User: The target is a BLUF domain-containing protein from Bacteriovoracales.

Target sequence: MCSKVVSMSKEYQIIYISEKTGDFKPEQDLDKIVSSSFRNNNARDVTGVLMYNSGFFFQVIEGKKDDVIYTYNKIILDPRHQNVNLLTDREIENRSFENWPLALVKLNDMDLDVIDHVIAWNDLINDSRRNEPISQEKVDRLIEALRYKIDMDTISSKAA

Starting binder: MEYKINQPVYDKDTKTLYISFVAEVDGKKKTGYTEPKVPPGLSEEEKIERAKKRVNKYIKEYLQ

Predicted structure:
């Protein structure tokens, strides 16, 4: 074998934070975002998580590079949010959310206590508002907190 | 066969229950997606039971 194409099969990751627009109503609009995203992401083998809290979205998008970029370009045009701040744009070896076309995380006060043990979510929001650099370490800590929350929220069962 | 379901999401405009899940088939994880039509007004428990039934059907048909 004269060449290897292993690097052409690497996975890609985009992570962003954004702010809802004034017309967005979480109690009715969030489920619509998730339902349309499930459909689109599954068709392209794109996986990830969407978190919403305090008027802000945080999303991880993983998959093949072309599909991730295509998905992100559609997302930044969505009128239900604004001020999209790109946090991560990189090749990765392994996906963080490989089992989920889109996991949704809605945070209540108890969930914020869990996340605050690993990052201060409000600090990340403030950094985004000020266009300050957000360290990959903070982003990675939030990813781990979200993986824990998703594991807590899934429903286990057995097929007969 | 064990599986885990994400919290089901209901779109009342299309009367569609969106279900994603991961199942363990022969020691390997497989993901799946299904979107059955269901009536409005179901409780959360009823949505979960419908999701389990639909996933069981999906597994039998596609993941044996």
């Amino acid at each position: 074998m004269c060449s290897k194409v292993v690097s052409m099969s690497k996975e890609y990751q985009i992570i962003y934070i954004s702010e809802k627009t004034g017309d967005f109503k979480p109690e009715q609009d969030l489920d619509k975002i998730v339902s349309s995203s499930f459909r689109n992401n599954n068709a392209r083998d794109v996986t990830g998580v969407l978190m919403y809290n305090s008027g802000f979205f945080f999303q991880v998008i993983e998959g093949k590079k072309d599909d991730v970029i295509y998905t992100y370009n559609k997302i930044i045009l969505d009128p239900r949010h604004q001020n999209v701040n790109l946090l991560t744009d990189r090749e990765i070896e392994n996906r963080s959310f490989e089992n989920w076309p889109l996991a949704l995380v809605k945070l209540n006060d108890m969930d914020l206590d869990v996340i605050d043990h690993v990052i201060a979510w409000n600090d990340l929001i403030n950094d985004s508002r000020r266009n300050e650099p957000i360290s990959q370490e903070k982003v990675d800590r939030l990813i781990e907190a979200l993986r824990y929350k998703i594991d807590m929220d899934t429903i286990s069962s057995k097929a007969a | 066969m064990e599986y885990k379901i994400n919290q089901p999401v209901y779109d009342k405009d299309t009367k569609t229950l969106y279900i994603s899940f991961v199942a363990e088939v022969d020691g390997k994880k497989k993901t799946g997606y299904t979107e059955p039509k269901v009536p409005p007004g179901l409780s959360e428990e009823e949505k979960i039971e419908r999701a389990k039934k639909r996933v069981n059907k999906y597994i039998k048909e596609y993941l044996q």

Reply: Every structure and binding outcome discussed here is a computational prediction, not a measurement.

User: How does swapping the binder's Tyr18 to Asp and Tyr33 to His stack up against the starting design?

Reply: Behind it in predicted binding. Two aromatic rings on neighboring strands give way to smaller, more polar groups. Neither binder has a reliable placement on the target, so contacts cannot explain the drop. The start remains the incumbent.

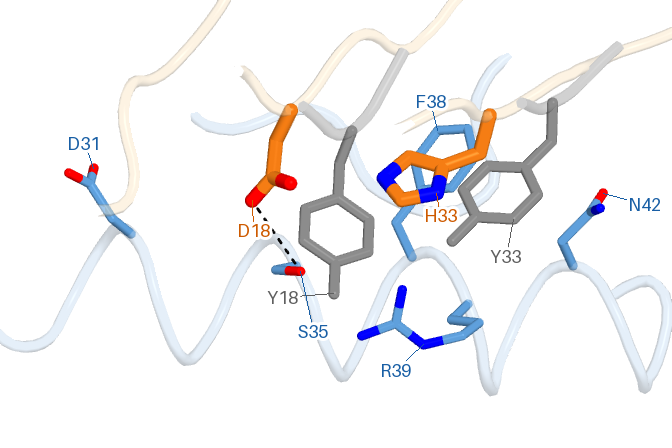
Tyr18 to Asp and Tyr33 to His, old side chains gray and new ones orange, with the target's Ser35, Phe38 and Arg39 in blue. These views use one predicted model apiece and draw its polar contacts as dashes; some don't hold up in repeat predictions, and the text doesn't count them.

User: Does Tyr33 to Asn with Lys52 to Tyr outperform the incumbent?

Reply: No, it is predicted to underperform. The fourth strand loses a ring and the helix gains one, but the binder's position stays uncertain.

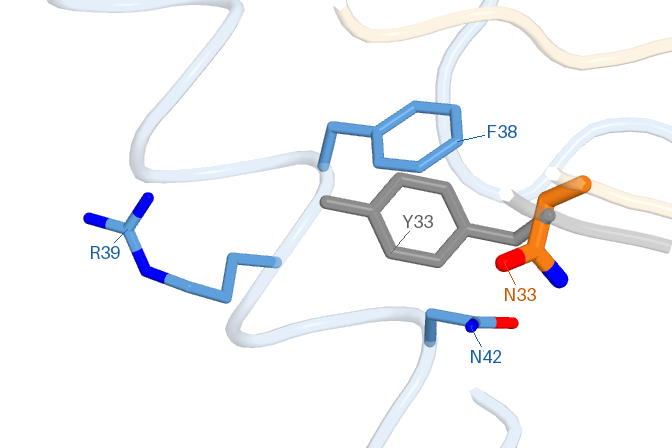
Tyr33 to Asn, with the target's Phe38, Arg39 and Asn42.

User: Do Ile5 to Thr, Asn6 to Arg and Glu35 to Pro leave the target bound more firmly?

Reply: No, less firmly in the predictions. Proline may disturb the fourth strand, since it lacks a backbone hydrogen to donate, but there are no dependable contacts to judge by.

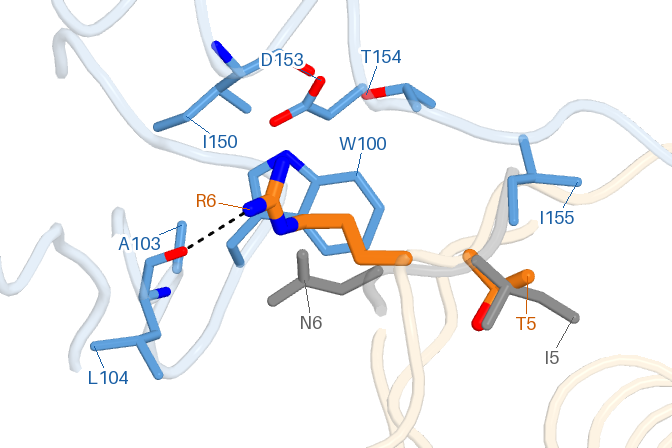
Asn6 to Arg and Ile5 to Thr, with the target's Trp100, Asp153 and Ile155.

User: Where do Val9 to Thr, Tyr10 to Arg and Lys52 to Ala put the design?

Reply: Behind the incumbent, as modelled. The second strand becomes more polar and the helix loses a charge, still without a well-defined interface.

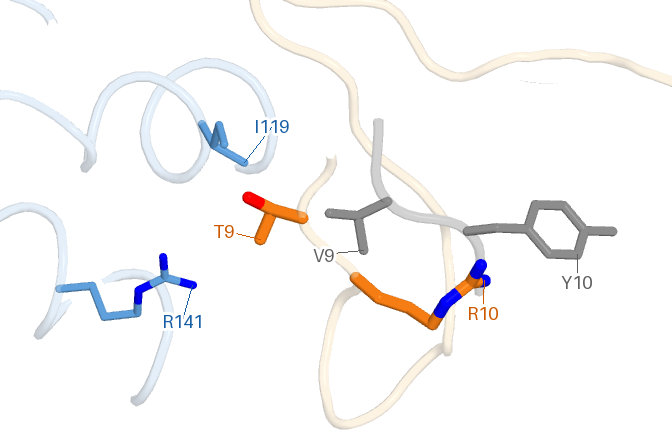
Val9 to Thr and Tyr10 to Arg, with the old binder laid onto the new pose and the target's Ile119 and Arg141.

User: Does Ile5 to Trp with Lys52 to Leu beat the incumbent?

Reply: Yes, it is predicted to bind better, and it becomes the incumbent. A definite interface appears. Trp5, in the first strand, pairs backbone to backbone with the target's Ile155, rests against that side chain and hydrogen-bonds to the target's Ser157. Leu52, in the helix, only grazes that serine. Tryptophan offers both a broad nonpolar face and a hydrogen-bond donor, which plausibly suits this spot, though the two swaps are not separated.

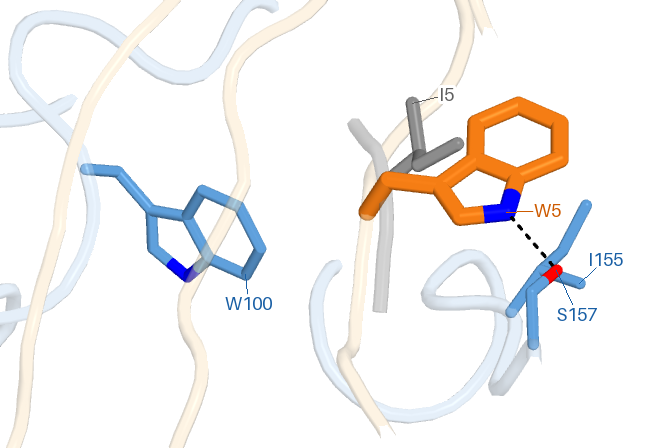
Ile5 to Trp, with the target's Trp100, Ile155 and Ser157.

User: Is the target held more firmly with Lys4 to Glu, Tyr33 to Arg and Asn56 to Asp?

Reply: No, the predicted hold is far weaker. In the incumbent, these residues lie against the target's Thr154, Asn42 and Ala159, respectively. All three swaps change the charge at a contact, and the binder no longer docks convincingly.

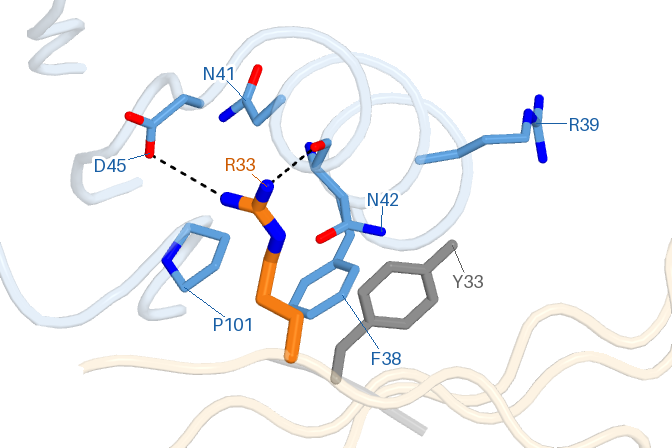
Tyr33 to Arg, with the target's Phe38, Arg39 and Asn42.

User: How do Glu2 to Met, Lys4 to Leu and Val9 to Leu compare?

Reply: Far behind in predicted binding, with no reliable placement. Glu2 is peripheral and Lys4 meets the target's Thr154, while Val9 nestles against the target's helix at Asp31, Val34 and Phe38. Leucine might fit that space poorly, but the cause is not isolated.

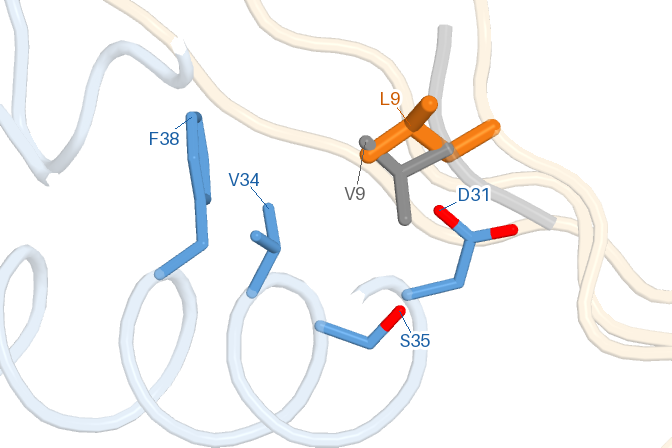
Val9 to Leu, with the target's Asp31, Val34, Ser35 and Phe38.

User: Do Lys4 to Asn, Asn6 to Val, Val9 to Ala and Lys60 to Glu outperform the incumbent?

Reply: No, they are computed to do far worse, and the interface becomes uncertain. Besides altering positions 4 and 9, they replace Asn6, a loop residue lying on the target's Trp100, and Lys60, which hydrogen-bonds to the backbone of the target's Ala160. Any of these could matter.

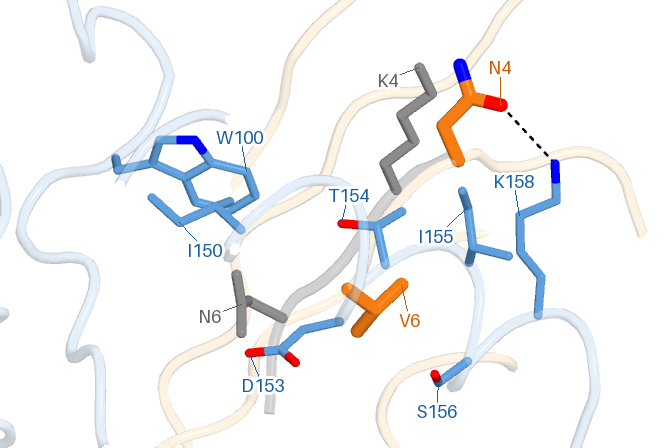
Lys4 to Asn and Asn6 to Val, with the target's Trp100, Thr154 and Ser156.

User: Do Tyr18 to Phe and Asn56 to Leu give a firmer hold?

Reply: No, a looser one is expected. Tyr18, in the third strand, touches the target's Ser35 and Phe38 and hydrogen-bonds to its Arg39. Phenylalanine lacks the hydroxyl and keeps only the Phe38 contact. Leu56 still meets the target's Ala159, but the binder's Tyr3 and Ile59 lose that residue, and Tyr3 also leaves the target's Lys158. Either region could account for the decline.

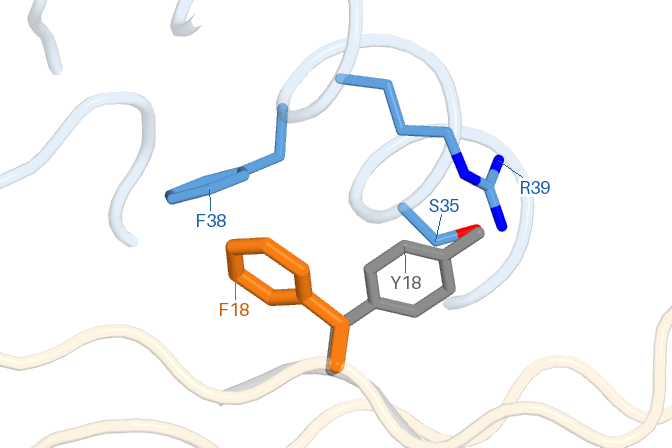
Tyr18 to Phe, with the target's Ser35, Phe38 and Arg39.

User: How do Glu2 to Ser, Asn6 to His and Lys60 to Gln stack up?

Reply: Behind the incumbent in the predictions. The swaps alter the residues meeting the target's Trp100 and Ala160 and remove a peripheral charge. The new placement is too uncertain to show what replaces those contacts.

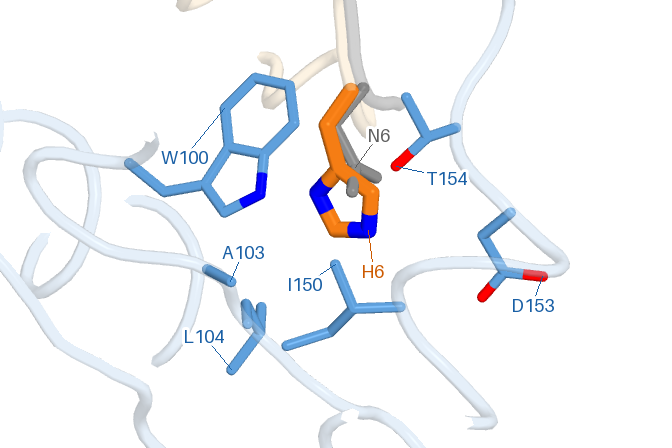
Asn6 to His, with the target's Trp100, Ile150 and Asp153.

User: Do Glu2 to Met, Lys4 to Ala, Tyr10 to Asp and Leu52 to Ala do better than the incumbent?

Reply: No, they are predicted to do far worse, without a settled interface. Only Lys4 has a substantial contact to lose. Tyr10 just brushes the target's Asp31, although an aspartate there might be repelled by the like charge.

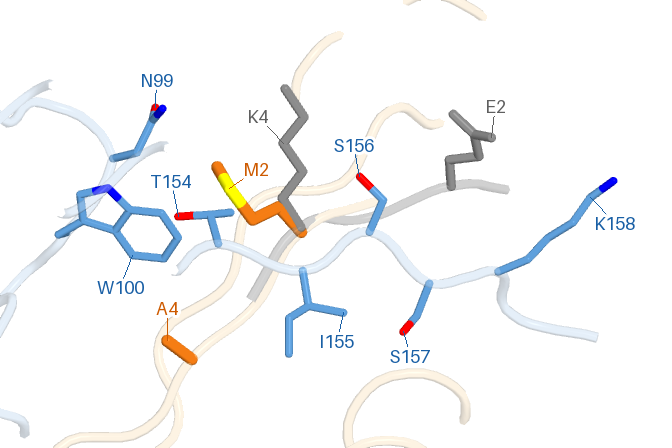
Lys4 to Ala and Glu2 to Met, laid onto the earlier design's pose, with the target's Thr154, Ser157 and Lys158.

User: I'm curious whether Phe21 to Ile, Lys29 to Leu and Glu35 to Asn bind the target more firmly.

Reply: No, far less firmly as modelled. Phe21 hardly reaches the target, but Lys29 and Glu35, in the fourth strand, form salt bridges with the target's Glu98 and Arg39. Neutral replacements remove both charge pairs at once, which may be why the docking becomes unreliable.

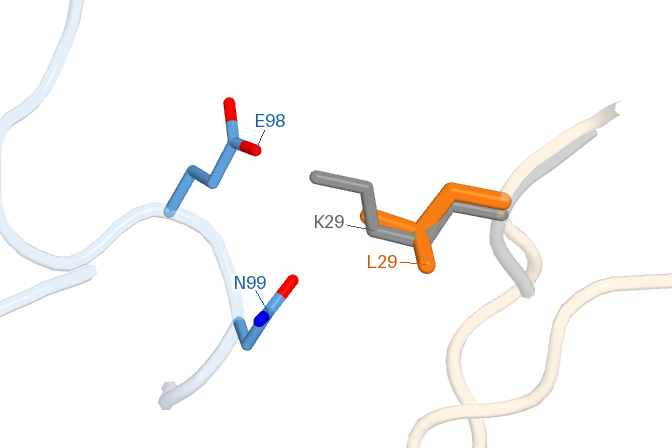
Lys29 to Leu, laid onto the earlier design's pose, with the target's Glu98 and Asn99.

User: Where do Met1 to Glu, Gln7 to Tyr, Asp11 to Lys and Glu35 to Leu stand?

Reply: Far behind in predicted binding, with no clear placement. Gln7 contributes little contact, while Met1 pairs with the backbone of the target's Ala159 and Asp11 hydrogen-bonds to its Ser35. The target's Arg39 again loses its acidic partner, a possible contributor.

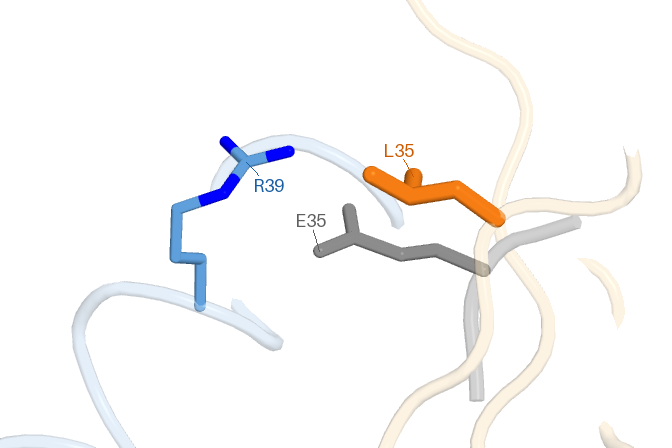
Glu35 to Leu, laid onto the earlier design's pose, with the target's Arg39.

User: Do Lys4 to Ser, Tyr10 to Arg and Tyr33 to Asn outperform the incumbent?

Reply: No, they are predicted to underperform badly, and the interface is again unresolved. Shorter side chains replace those touching the target's Thr154 and Asn42, and a charge replaces the ring near its Asp31. Lost packing is a plausible cause.

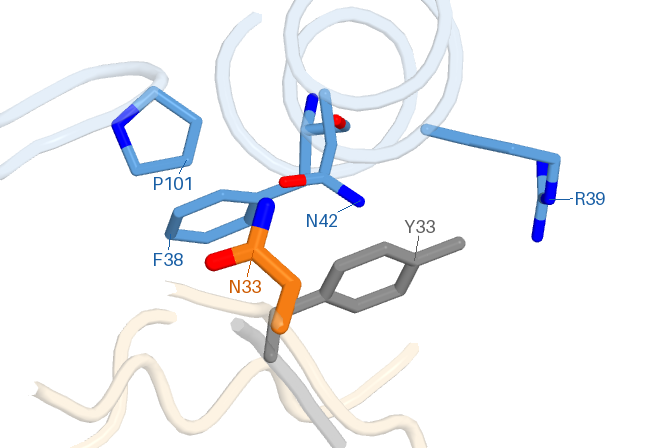
Tyr33 to Asn, laid onto the earlier design's pose, with the target's Phe38, Arg39 and Asn42.

User: Do Tyr18 to Ser, Ser20 to Ala, Val22 to Asn and Lys29 to Asn leave the target bound more firmly?

Reply: Yes, more firmly in the predictions, and this becomes the incumbent. Ser18 keeps contact with the target's Phe38 but gives up its Ser35 and Arg39. Ala20 touches the target's Trp100 as well as Phe38, a sensible setting for a small nonpolar group. Asn22 adds a hydrogen bond to the backbone of the target's Asn99, and Asn29 trades the Glu98 salt bridge for a hydrogen bond to that same residue. Elsewhere, the binder's Asp13 and Glu35 gain packing, while Asp11 loses its hydrogen bond. Evidently, the bonds made by Tyr18 and Lys29 are dispensable in this combination.

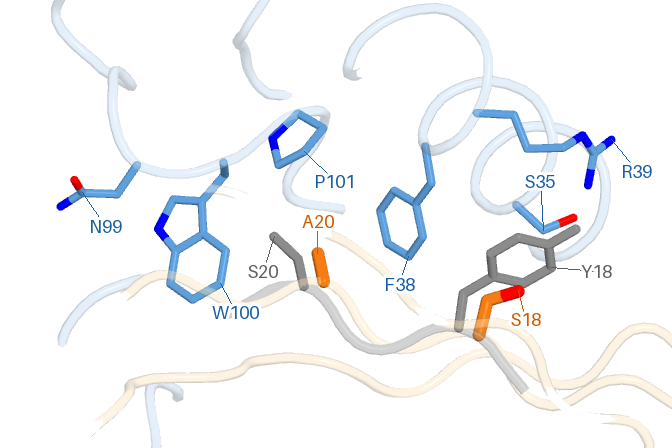
Ser20 to Ala and Tyr18 to Ser, with the target's Phe38, Arg39 and Trp100.

User: How do Tyr33 to Ile, Asn56 to Tyr, Ile59 to Leu and Lys60 to Met compare with that incumbent?

Reply: Behind it, as computed. Tyr33 spans the target's Phe38, Arg39 and Asn42, whereas isoleucine exchanges Arg39 for the target's Pro101. Tyr56 stays on the target's Ala159, but Leu59 and Met60 lose their grip on its Ala159 and Ala160. The binder's Asp13 also leaves the target's Lys32. These losses seem to outweigh a new hydrogen bond from Ser18 to the target's Ser35.

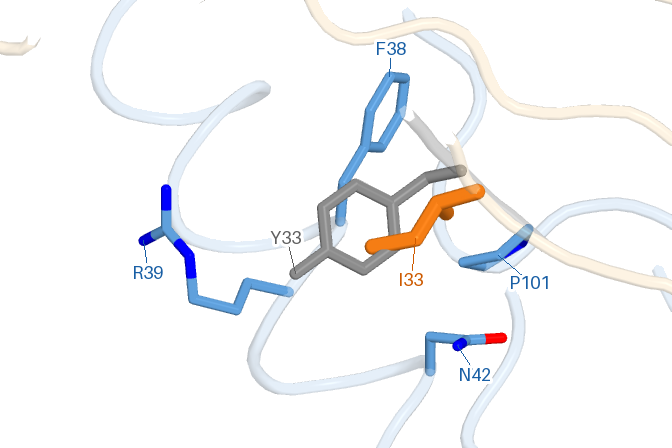
Tyr33 to Ile, with the target's Phe38, Arg39, Asn42 and Pro101.

User: Do Trp5 to Ile, Asn22 to Ser, Tyr33 to Glu and Glu35 to Asp outperform the incumbent?

Reply: No, predicted binding is far worse. Ile5 retains the pairing with the target's Ile155 but cannot hydrogen-bond to its Ser157 through the side chain. Ser22 loses the bond to the backbone of the target's Asn99. Glu33 keeps the same neighbors without an aromatic face, and the shorter Asp35 keeps the salt bridge to the target's Arg39 but no longer lies along it. Several modest losses may add up.

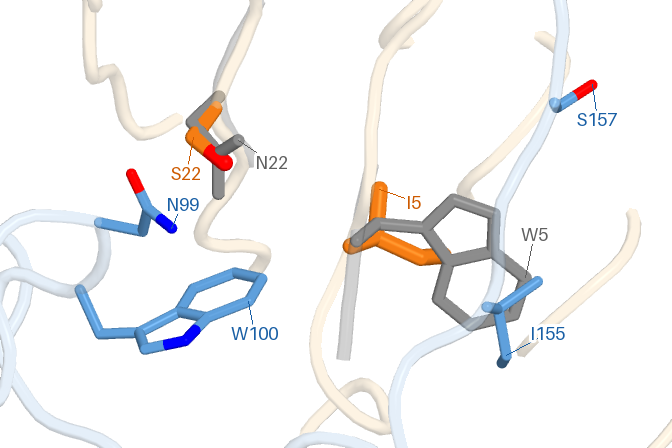
Trp5 to Ile and Asn22 to Ser, with the target's Asn99, Ile155 and Ser157.

User: Is the hold firmer with Thr31 to Pro, Gly32 to Tyr and Pro36 to Ala?

Reply: Yes, it is predicted to be far firmer, and this becomes the incumbent. All three sit in the fourth strand. Pro31 gives up threonine's hydrogen bond to the target's Asn42 but adds Trp100 to its contacts with the target's Asn99 and Pro101. Position 32 still only skims the target, and position 36 has no lasting contact. The binder's Tyr10 and Ser18 gain hydrogen bonds to the target's Asp31 and Ser35, while Asn56 leaves the target's Ala159. Contacts alone hardly explain so large a gain, so the strand's shape or stability may contribute.

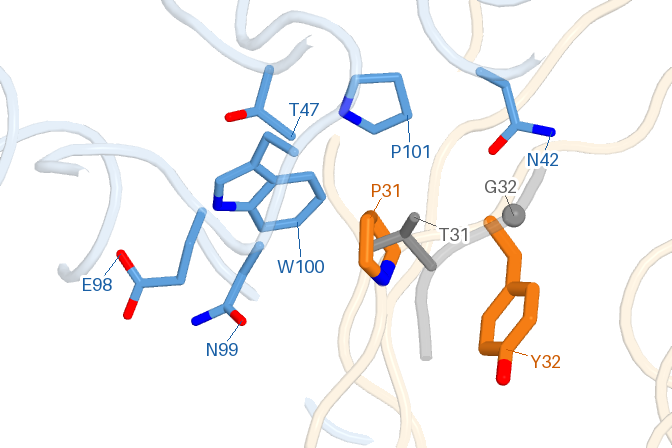
Thr31 to Pro and Gly32 to Tyr, with the target's Asn42, Asn99, Trp100 and Pro101.

User: How do Asn6 to Leu, Ile19 to Val and Lys30 to Arg stack up?

Reply: Roughly level in predicted binding, so the incumbent stays. Leu6 reaches beyond the target's Trp100 to its Ala103, Ile150, Asp153 and Thr154, while the binder's Ala20 loses the target's Pro101. Positions 19 and 30 make little or no contact either way. Touching more residues brings no evident gain here.

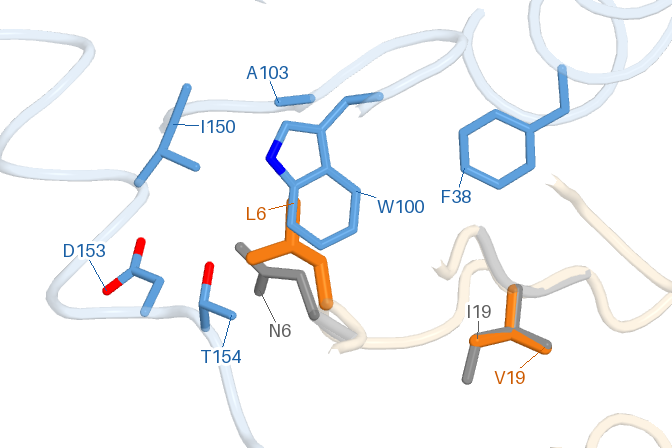
Asn6 to Leu and Ile19 to Val, with the target's Phe38, Trp100 and Ile150.

User: Which design is best overall?

Reply: The one carrying Trp5, Ser18, Ala20, Asn22, Asn29, Pro31, Tyr32, Ala36 and Leu52. It is predicted to bind far better than the start, with a confidently modelled interface.

Final binder: MEYKWNQPVYDKDTKTLSIAFNAEVDGKNKPYYTEAKVPPGLSEEEKIERALKRVNKYIKEYLQ

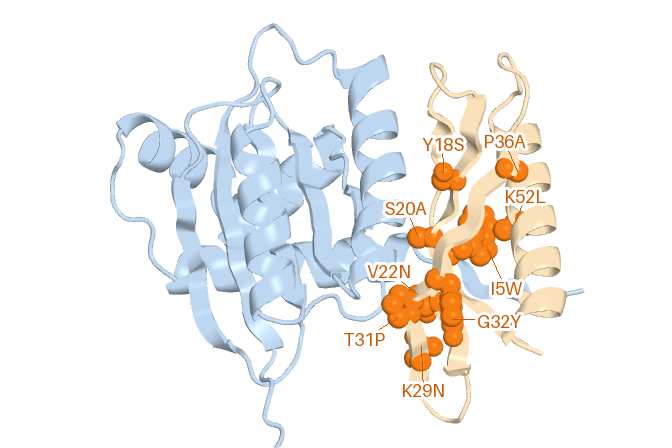
The whole final complex, target pale blue and binder pale orange, with side chains that differ from the start as orange spheres.

User: What does this target want from a binder?

Reply: The predictions favor backbone pairing from binder positions 1, 3 and 5 to the target's Ala159, Ser157 and Ile155, with tryptophan at 5 for packing and an extra hydrogen bond. Against the target's Phe38, Trp100 and Pro101, they favor compact nonpolar residues, namely Val9, Ala20 and Pro31, alongside the ring of Tyr33. Polar partners surround that patch: Asn22 and Asn29 for the target's Asn99, Ser18 for its Ser35, and the acidic Asp13 and Glu35 for its Lys32 and Arg39.

They disfavor designs that replace Lys4, Val9 or Tyr33, neutralize Glu35, or loosen the hold on the target's Ala159 and Ala160. Because the swaps come in groups, these preferences are inferences about combinations, and no single residue is shown to be essential.